# Design review: a minibinder against a bacterial acyl-CoA dehydrogenase family protein

The binder covered a mostly helical surface on a bacterial acyl-CoA dehydrogenase family protein, where exposed hydrophobic side chains lay among charged ones. The starting design, a three-helix minibinder of 74 residues, met this surface mainly through its first and third helices. Everything said here about structures and binding comes from computational prediction, not measurement.

Target sequence: MSKMISELLVEDMTAEERERAERVESILPTLRERATVTDKEGQFNPDNVRLLADAGLLGLVVPKQYGGLGGGLRDWAAACFAIGTVCPSTGLAYFFHNTSASRGTLALSALEEGLFNAEEAPKVKAFAEKVLYTMG

Starting binder: SELSPRQRQFLRLIVGFLEEERDLYLRALEKGWGDSAETQDTIDKYDAFISLLRGAETYEDVKAAFSRAARLFP

Backbone model:
Amino acid sequence: MSKMISELLVEDMTAEERERAERVESILPTLRERATVTDKEGQFNPDNVRLLADAGLLGLVVPKQYGGLGGGLRDWAAACFAIGTVCPSTGLAYFFHNTSASRGTLALSALEEGLFNAEEAPKVKAFAEKVLYTMG
Amino acid sequence: SELSPRQRQFLRLIVGFLEEERDLYLRALEKGWGDSAETQDTIDKYDAFISLLRGAETYEDVKAAFSRAARLFP
Repeated sequence: MSKMISELLVEDMTAEERERAERVESILPTLRERATVTDKEGQFNPDNVRLLADAGLLGLVVPKQYGGLGGGLRDWAAACFAIGTVCPSTGLAYFFHNTSASRGTLALSALEEGLFNAEEAPKVKAFAEKVLYTMG
Repeated sequence: SELSPRQRQFLRLIVGFLEEERDLYLRALEKGWGDSAETQDTIDKYDAFISLLRGAETYEDVKAAFSRAARLFP
């Protein structure tokens, strides 16, 4: 259980993926311990937001240029699965947090590929940067 | 070992999110935005990952799906 992310990401894990996985694994024991008290009725423990923030995990999928960890889709999916298995209420909250951040990242990728016209592009950029700096 | 009900719940959430992301690329393909071959390749990668997760019955199946995803989404 404590090495769940390392097991999920198995071979070919990059050094950056390993670092992100280690951050998640470092908080799982605390999340599990707290969950025995808080998850009986699906209640969310706000102290777990601080735990995620202190590990830098609120910016998991935010690009490094915006202060995040630069994680990709499988970093996100593996982290949400592991956290949700250990503490369902935190896992659910973290899942929705990351979907918001991934919308900003997706918008930036679409900008880089030229998918928006000259009128749309500045608005999409402003939106994506606001989301990513807020989430980072 | 067989997936717990909680693990299945979170896999369904992840699959739902992946389906929403794939649908954005499908919409881009329909609108003719971007390179259609690259967009179709991305859709195929999402579909492959979704299929593996939907078919997962054991923790080992989930590990295999994420290992496969490492090569799909570098």

Each variant was made from the current lead, initially the starting design, and compared with it. All replacements were in the binder.

## 1. W to L at position 33

W33, in the loop after the first helix, rested against target L115. Replacing it with L was predicted to strengthen binding greatly, and the variant became the current lead.

L33 touched target L115, F116 and N117. Binder R27 gained a hydrogen bond to the target's L115 backbone and a salt bridge to its E120, while binder E21 lost its bridge to target R103. The smaller side chain probably let the two loops fit more closely.

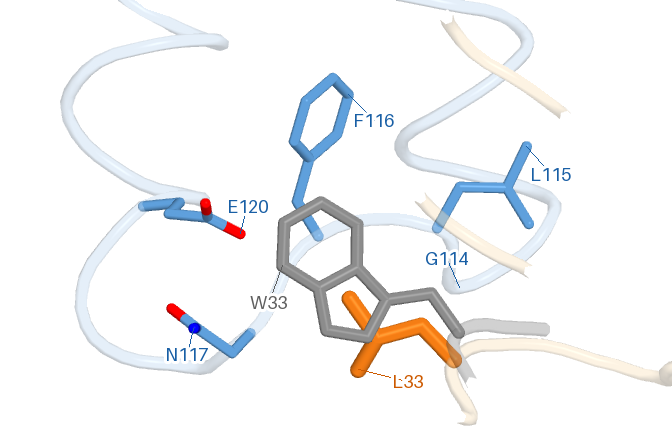
W to L at binder position 33 near target L115, F116 and N117, with the old side chain gray, the new one orange and target residues blue. Here and below, any dashes link polar atoms that lie close in one sampled model; the description keeps to bonds found in a majority of the models.

## 2. Q to F at position 7 and F to N at position 10

In the first helix, Q7 lay against target F81 and T85, and F10 covered target G84, P88, G91 and L92. Together, the replacements were expected to reduce affinity sharply.

No reliable binding arrangement emerged. A polar N may have suited the nonpolar patch poorly, but the added bulk at position 7 could also have mattered.

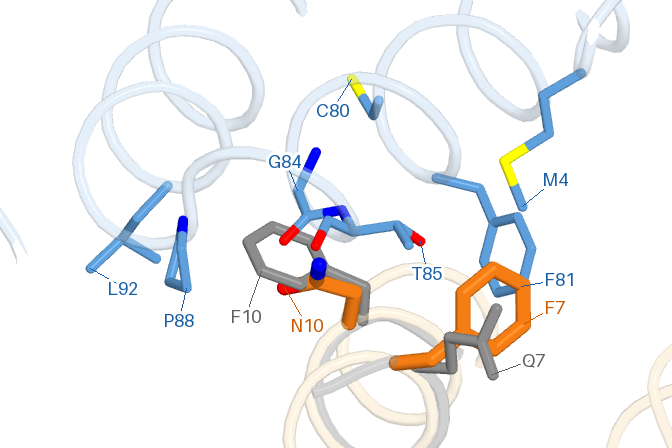
Q to F at position 7 and F to N at position 10, with target F81, T85, P88 and L92.

## 3. Q to S at position 7 and G to F at position 34

Q7 touched target F81 and T85, while G34, in the loop, formed a backbone-to-backbone hydrogen bond with target G114. This pair was predicted to destabilize the complex severely.

The binder could not be placed with confidence. Glycine allows backbone angles that other residues resist, so F may have distorted the loop, although shortening Q7 was another possible cause.

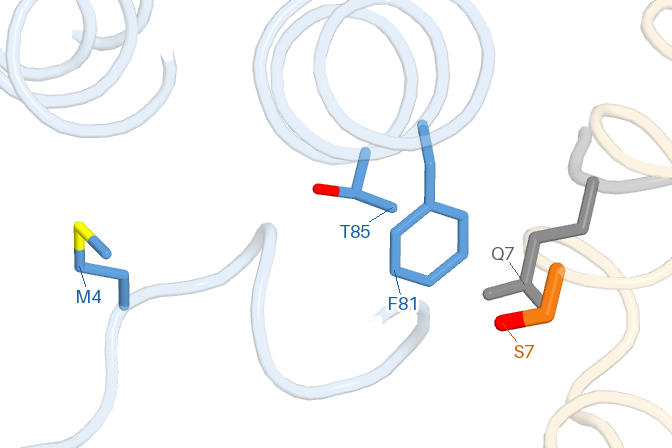
Q to S at position 7, with target M4, F81 and T85.

## 4. I to K at position 14

I14, midway along the first helix, nestled against target W76, A77 and F81. With K there, binding was predicted to weaken drastically.

The model gave no dependable placement, plausibly because burying a charge among these nonpolar side chains was costly.

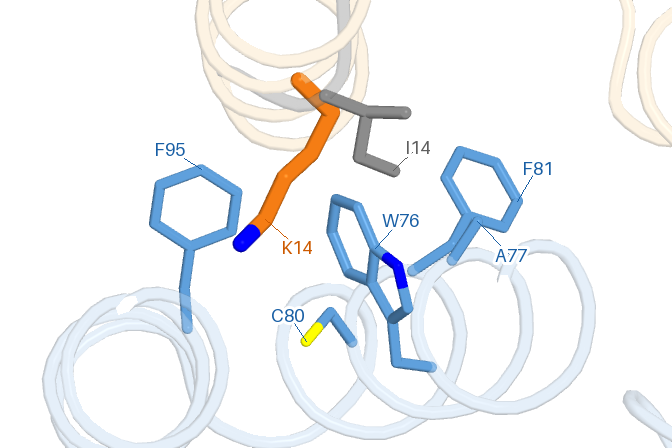
I to K at position 14, with target W76, A77 and F81.

## 5. Y to F at position 25

Y25, late in the first helix, leaned on target L106 and L115. Removing its hydroxyl was expected to reduce affinity by a wide margin.

The bound arrangement became uncertain. The contacts did not explain this, since Y25 had shown no hydrogen bond to the target.

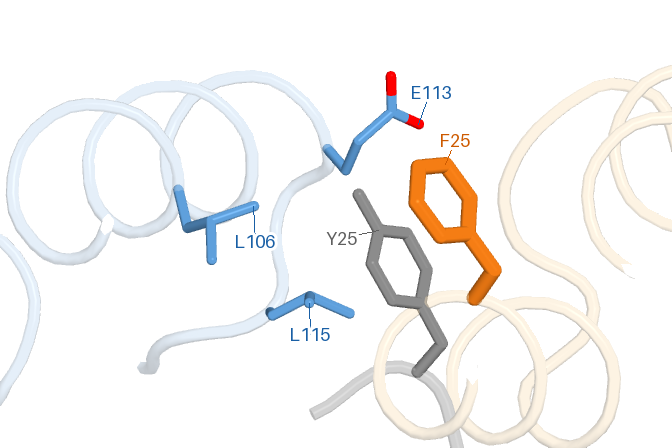
Y to F at position 25, with target L106, E113 and L115.

## 6. F to M at position 10 and L to F at position 24

Both sites lay in the first helix, F10 over target G84, P88, G91 and L92, and L24 against target L106 and F116. The combination was predicted to stabilize the complex substantially and became the current lead.

M10 reached target C80, G91 and F95, and F24 spread over target A110, L115 and F116. Binder Q7 also gained a hydrogen bond to target T85. Flexible M may have fitted between the target's helices while the ring covered more of its hydrophobic loop, but neither replacement was tested alone.

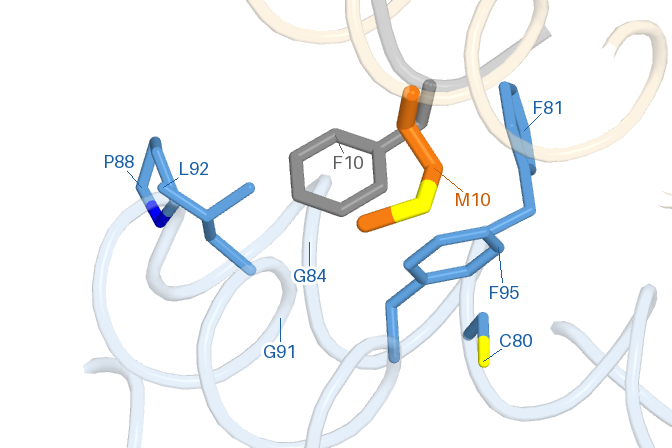
F to M at position 10, with target C80, G91, L92 and F95.

## 7. I to L at position 14 and R to A at position 71

I14 touched target W76 and A77. R71, in the third helix, hydrogen-bonded to the target's D12 backbone and formed a salt bridge with its E17, though it sat near the positive target R74. The variant was predicted to weaken binding greatly.

The binder shifted, L14 met target F95 instead, and A71 made no lasting contact. Binder Q7 and L11 lost target T85 and F81, respectively. Either the altered shape or the lost polar contacts could have been responsible.

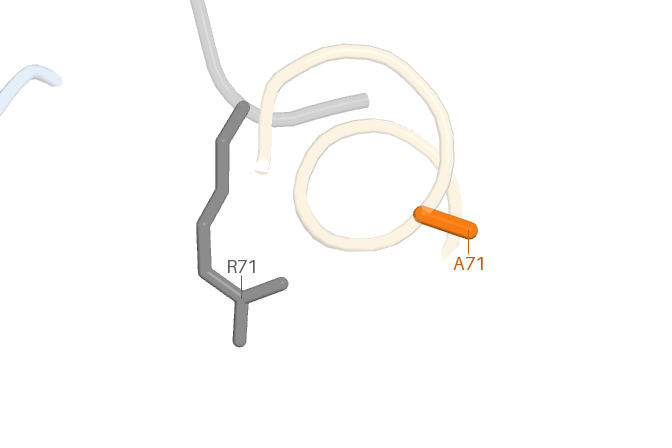
R to A at position 71 of the binder.

## 8. L to V at position 11 and Y to H at position 59

L11 in the first helix and Y59 in the third both touched target F81. Y59 also met target M4 and L8 and hydrogen-bonded to target E7. A steep reduction in affinity was expected for this variant.

No trustworthy complex was obtained. A shorter V and a more polar H may together have left target F81 poorly covered.

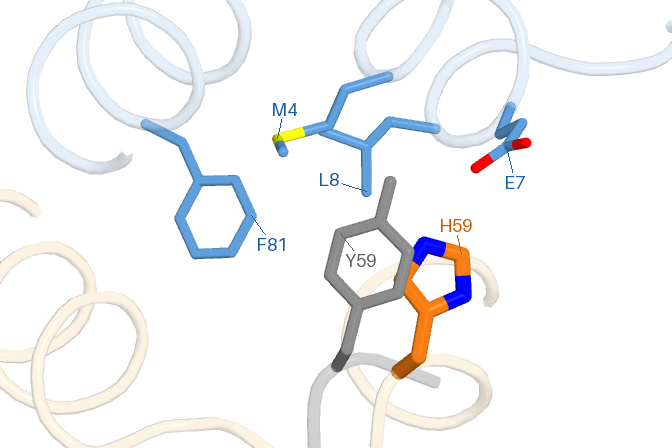
Y to H at position 59, with target M4, E7, L8 and F81.

## 9. A to V at position 28 and D to M at position 35

A28, near the end of the first helix, sat against target L115, and D35 in the loop only grazed target E113. These replacements were predicted to destabilize the complex considerably.

V28 kept its partner and M35 found none. Binder Y25 lost target L115, and contacts rearranged along the helix. The branched V may have crowded this corner, though the loop replacement could have contributed.

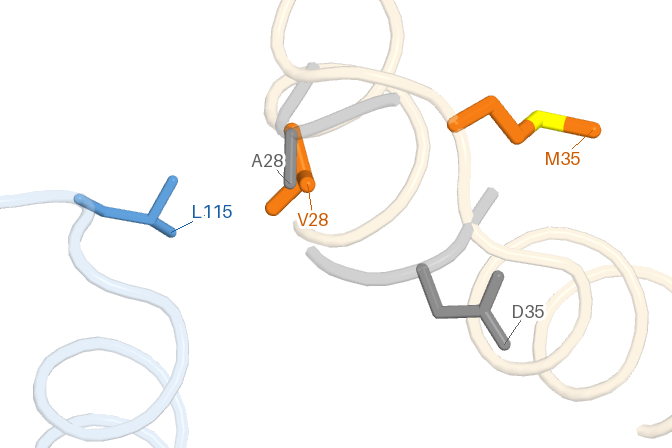
A to V at position 28 and D to M at position 35, with target L115.

## 10. F to R at position 17 and K to R at position 31

In the first helix, F17 touched target W76, F95, S102, R103 and L106, and K31 formed a salt bridge with target E120. The pair was expected to enhance affinity and was carried forward as the current lead.

R17 lay along target W76, F95 and T99 and hydrogen-bonded to target S102, despite the like charge of target R103 nearby. R31 kept the salt bridge. Arginine's nonpolar stem and polar tip may have suited the mixed surface around position 17, but the gain could not be assigned to one replacement.

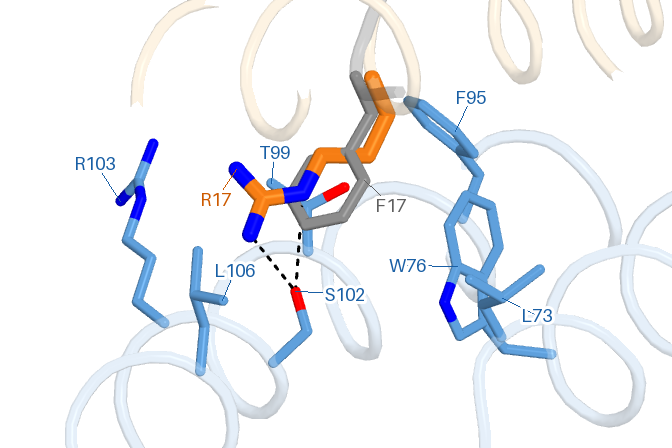
F to R at position 17, with target W76, F95, T99, S102 and R103.

## 11. K to R at position 63 and F to K at position 66

In the third helix, K63 brushed target E7 and L8, while F66 sat among target L8, A77 and A78. Binding was predicted to weaken severely with these replacements.

The binder had no well-defined position. Putting a charge into the hydrophobic site at 66 seemed a likelier cause than the conservative change at 63.

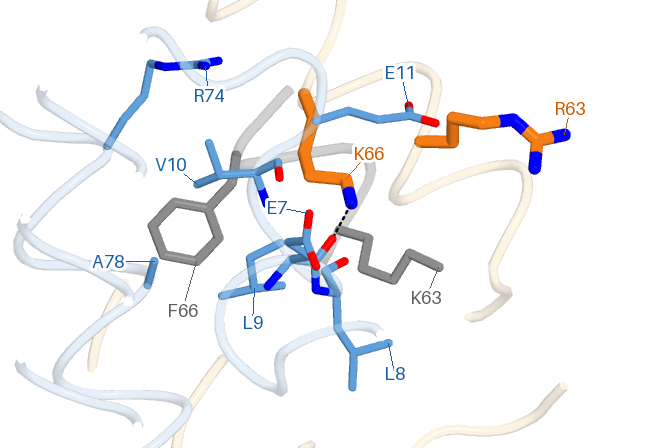
K to R at position 63 and F to K at position 66, with target E7, L8 and A78.

## 12. I to L at position 14

I14 still rested on target W76 and A77. On its own, the replacement with L was predicted to destabilize the complex markedly.

L14 kept both partners and added target F95, while binder F49 lost target L73. These modest changes did not account for so large an effect, though isoleucine's particular branching may have mattered.

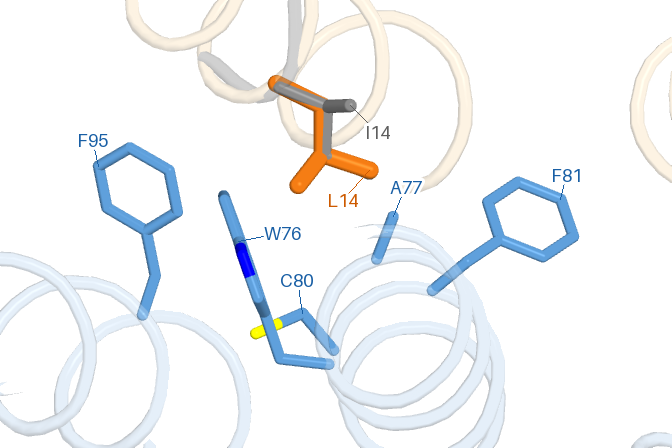
I to L at position 14, with target W76, A77 and F95.

## 13. Q to H at position 7 and F to P at position 49

Q7 touched target F81 and hydrogen-bonded to target T85, and F49 in the second helix met target L73. The variant was expected to reduce affinity.

H7 retained the F81 contact and the hydrogen bond, but P49 had no stable partner, and several first-helix contacts disappeared. Proline may have disturbed the second helix, although its effect was not isolated.

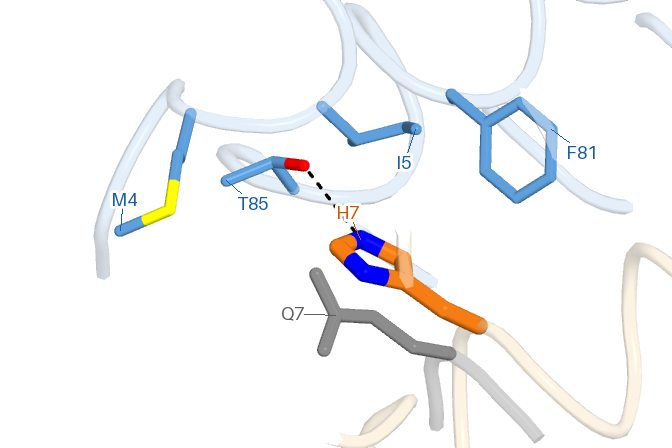
Q to H at position 7, with target F81 and T85.

## 14. I to T at position 14 and F to V at position 73

I14 contacted target W76 and A77. Binder F73, in the tail, lay against target L73 and hydrogen-bonded through its backbone to target R74. Together, the replacements were predicted to weaken binding substantially.

T14 only skimmed target A77 and F95, and V73 had just a faint contact with target S109. Both smaller side chains probably left hydrophobic surface uncovered.

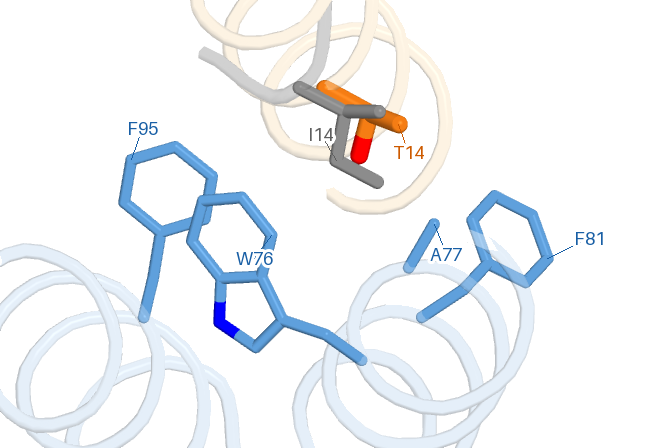
I to T at position 14, with target W76, A77 and F95.

## 15. D to S at position 41 and Y to M at position 59

D41, in the second helix, had no regular target partner. Y59 touched target M4, L8 and F81 and hydrogen-bonded to target E7. Predicted affinity was essentially unchanged, and the current lead was retained.

S41 likewise stayed clear of the target, while M59 met target I5 and F81. Nonpolar coverage here may have mattered more than the hydrogen bond.

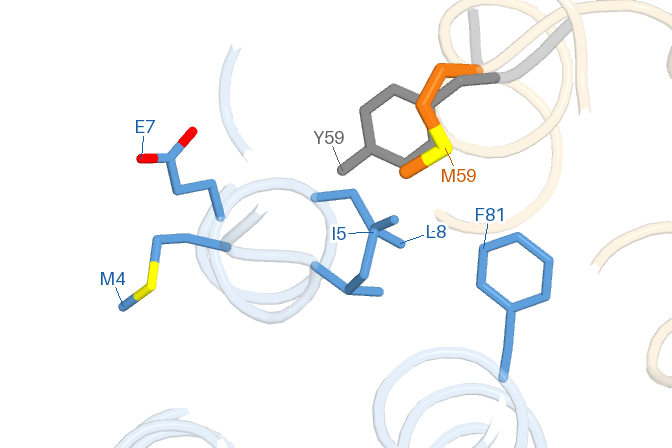
Y to M at position 59, with target I5, E7 and F81.

## 16. R to N at position 31 and F to V at position 49

R31 formed a salt bridge with target E120, and F49 touched target L73. A large reduction in affinity was expected from this pair.

Neither new residue kept a consistent target contact. Both were probably too short, and N also lacked the charge, but their separate costs were unknown.

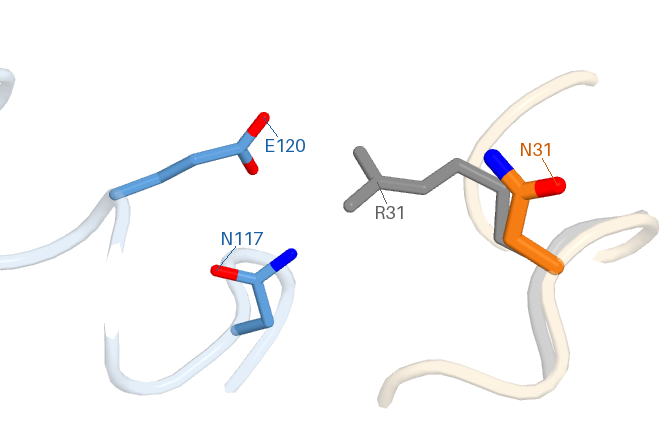
R to N at position 31, with target N117 and E120.

## 17. R to A at position 17 and G to W at position 34

R17 spanned target W76, F95 and T99 and hydrogen-bonded to target S102, while G34 bonded to the target's G114 backbone. The variant was predicted to destabilize the complex greatly.

No credible placement was found. A may have left a gap at 17, and W may have strained the loop, as suspected for F at 34.

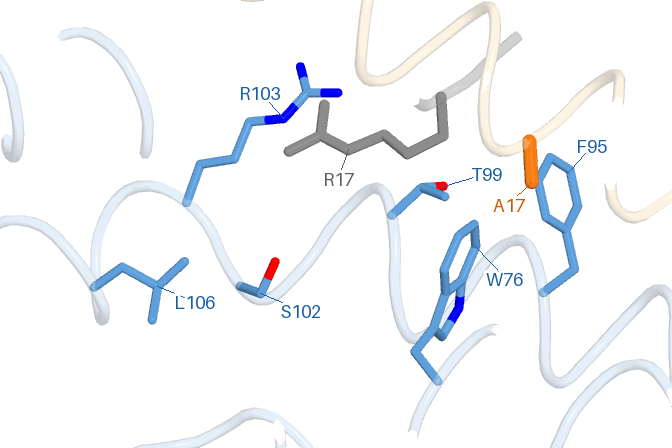
R to A at position 17, with target W76, F95, T99 and S102.

## 18. Y to T at position 46

Y46, in the second helix, rested against target L73. The replacement with T was predicted to weaken binding.

T46 made no persistent contact, and binder F49 also lost target L73. The large ring may have both covered that leucine and supported its neighbor.

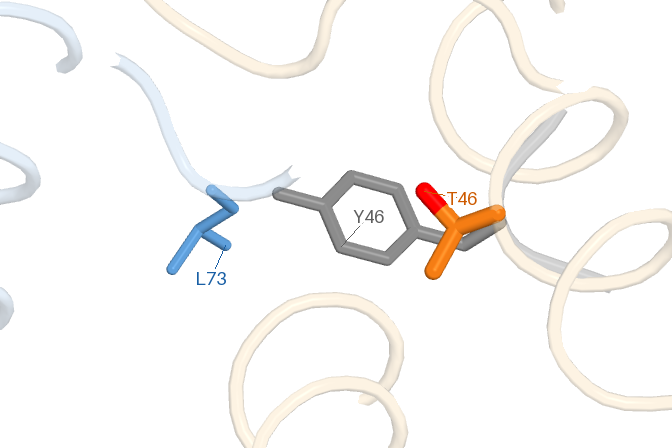
Y to T at position 46, with target L73.

## The best design and what the predictions favored

The best design came from variant 10 and carried M10, R17, F24, R31 and L33. It was predicted to strengthen binding greatly over the start, with a confidently modelled interface.

Final binder: SELSPRQRQMLRLIVGRLEEERDFYLRALERGLGDSAETQDTIDKYDAFISLLRGAETYEDVKAAFSRAARLFP

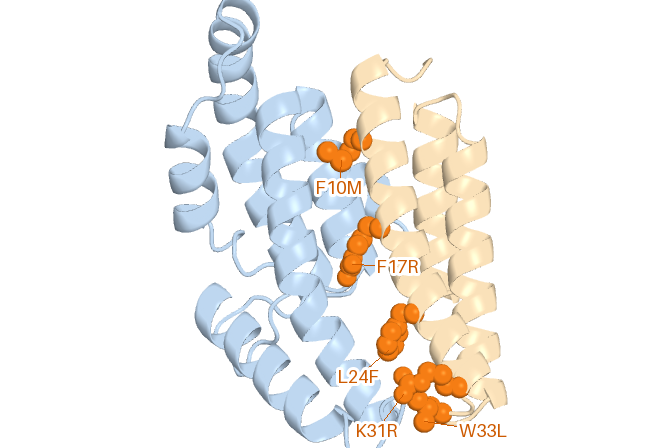
The final complex, with the target pale blue, the binder pale orange and side chains that differ from the start as orange spheres.

The predictions favored fitted hydrophobic side chains over the target's central helices: binder M10 by target C80 and F95, L11 on target F81, and specifically I14 on target W76 and A77. Binder Y46, F49 and F73 covered target L73, and F66 met target L8 and A78, while position 59 accepted Y or M. Against the target loop around L115 and F116, the favored set was F24, Y25, a small A28 and L33, with G34 bonding to the backbone.

Favored polar contacts ran from binder Q7 to target T85, from R17 to target S102 and from R31 to target E120. Many of these preferences came from paired replacements and remained tentative. The clearest things to avoid were K or L at 14, F at 25 and T at 46. Paired variants also argued against a charge at 66, a short polar residue at 10, bulk at 34 and shrinking the aromatic side chains around target L73.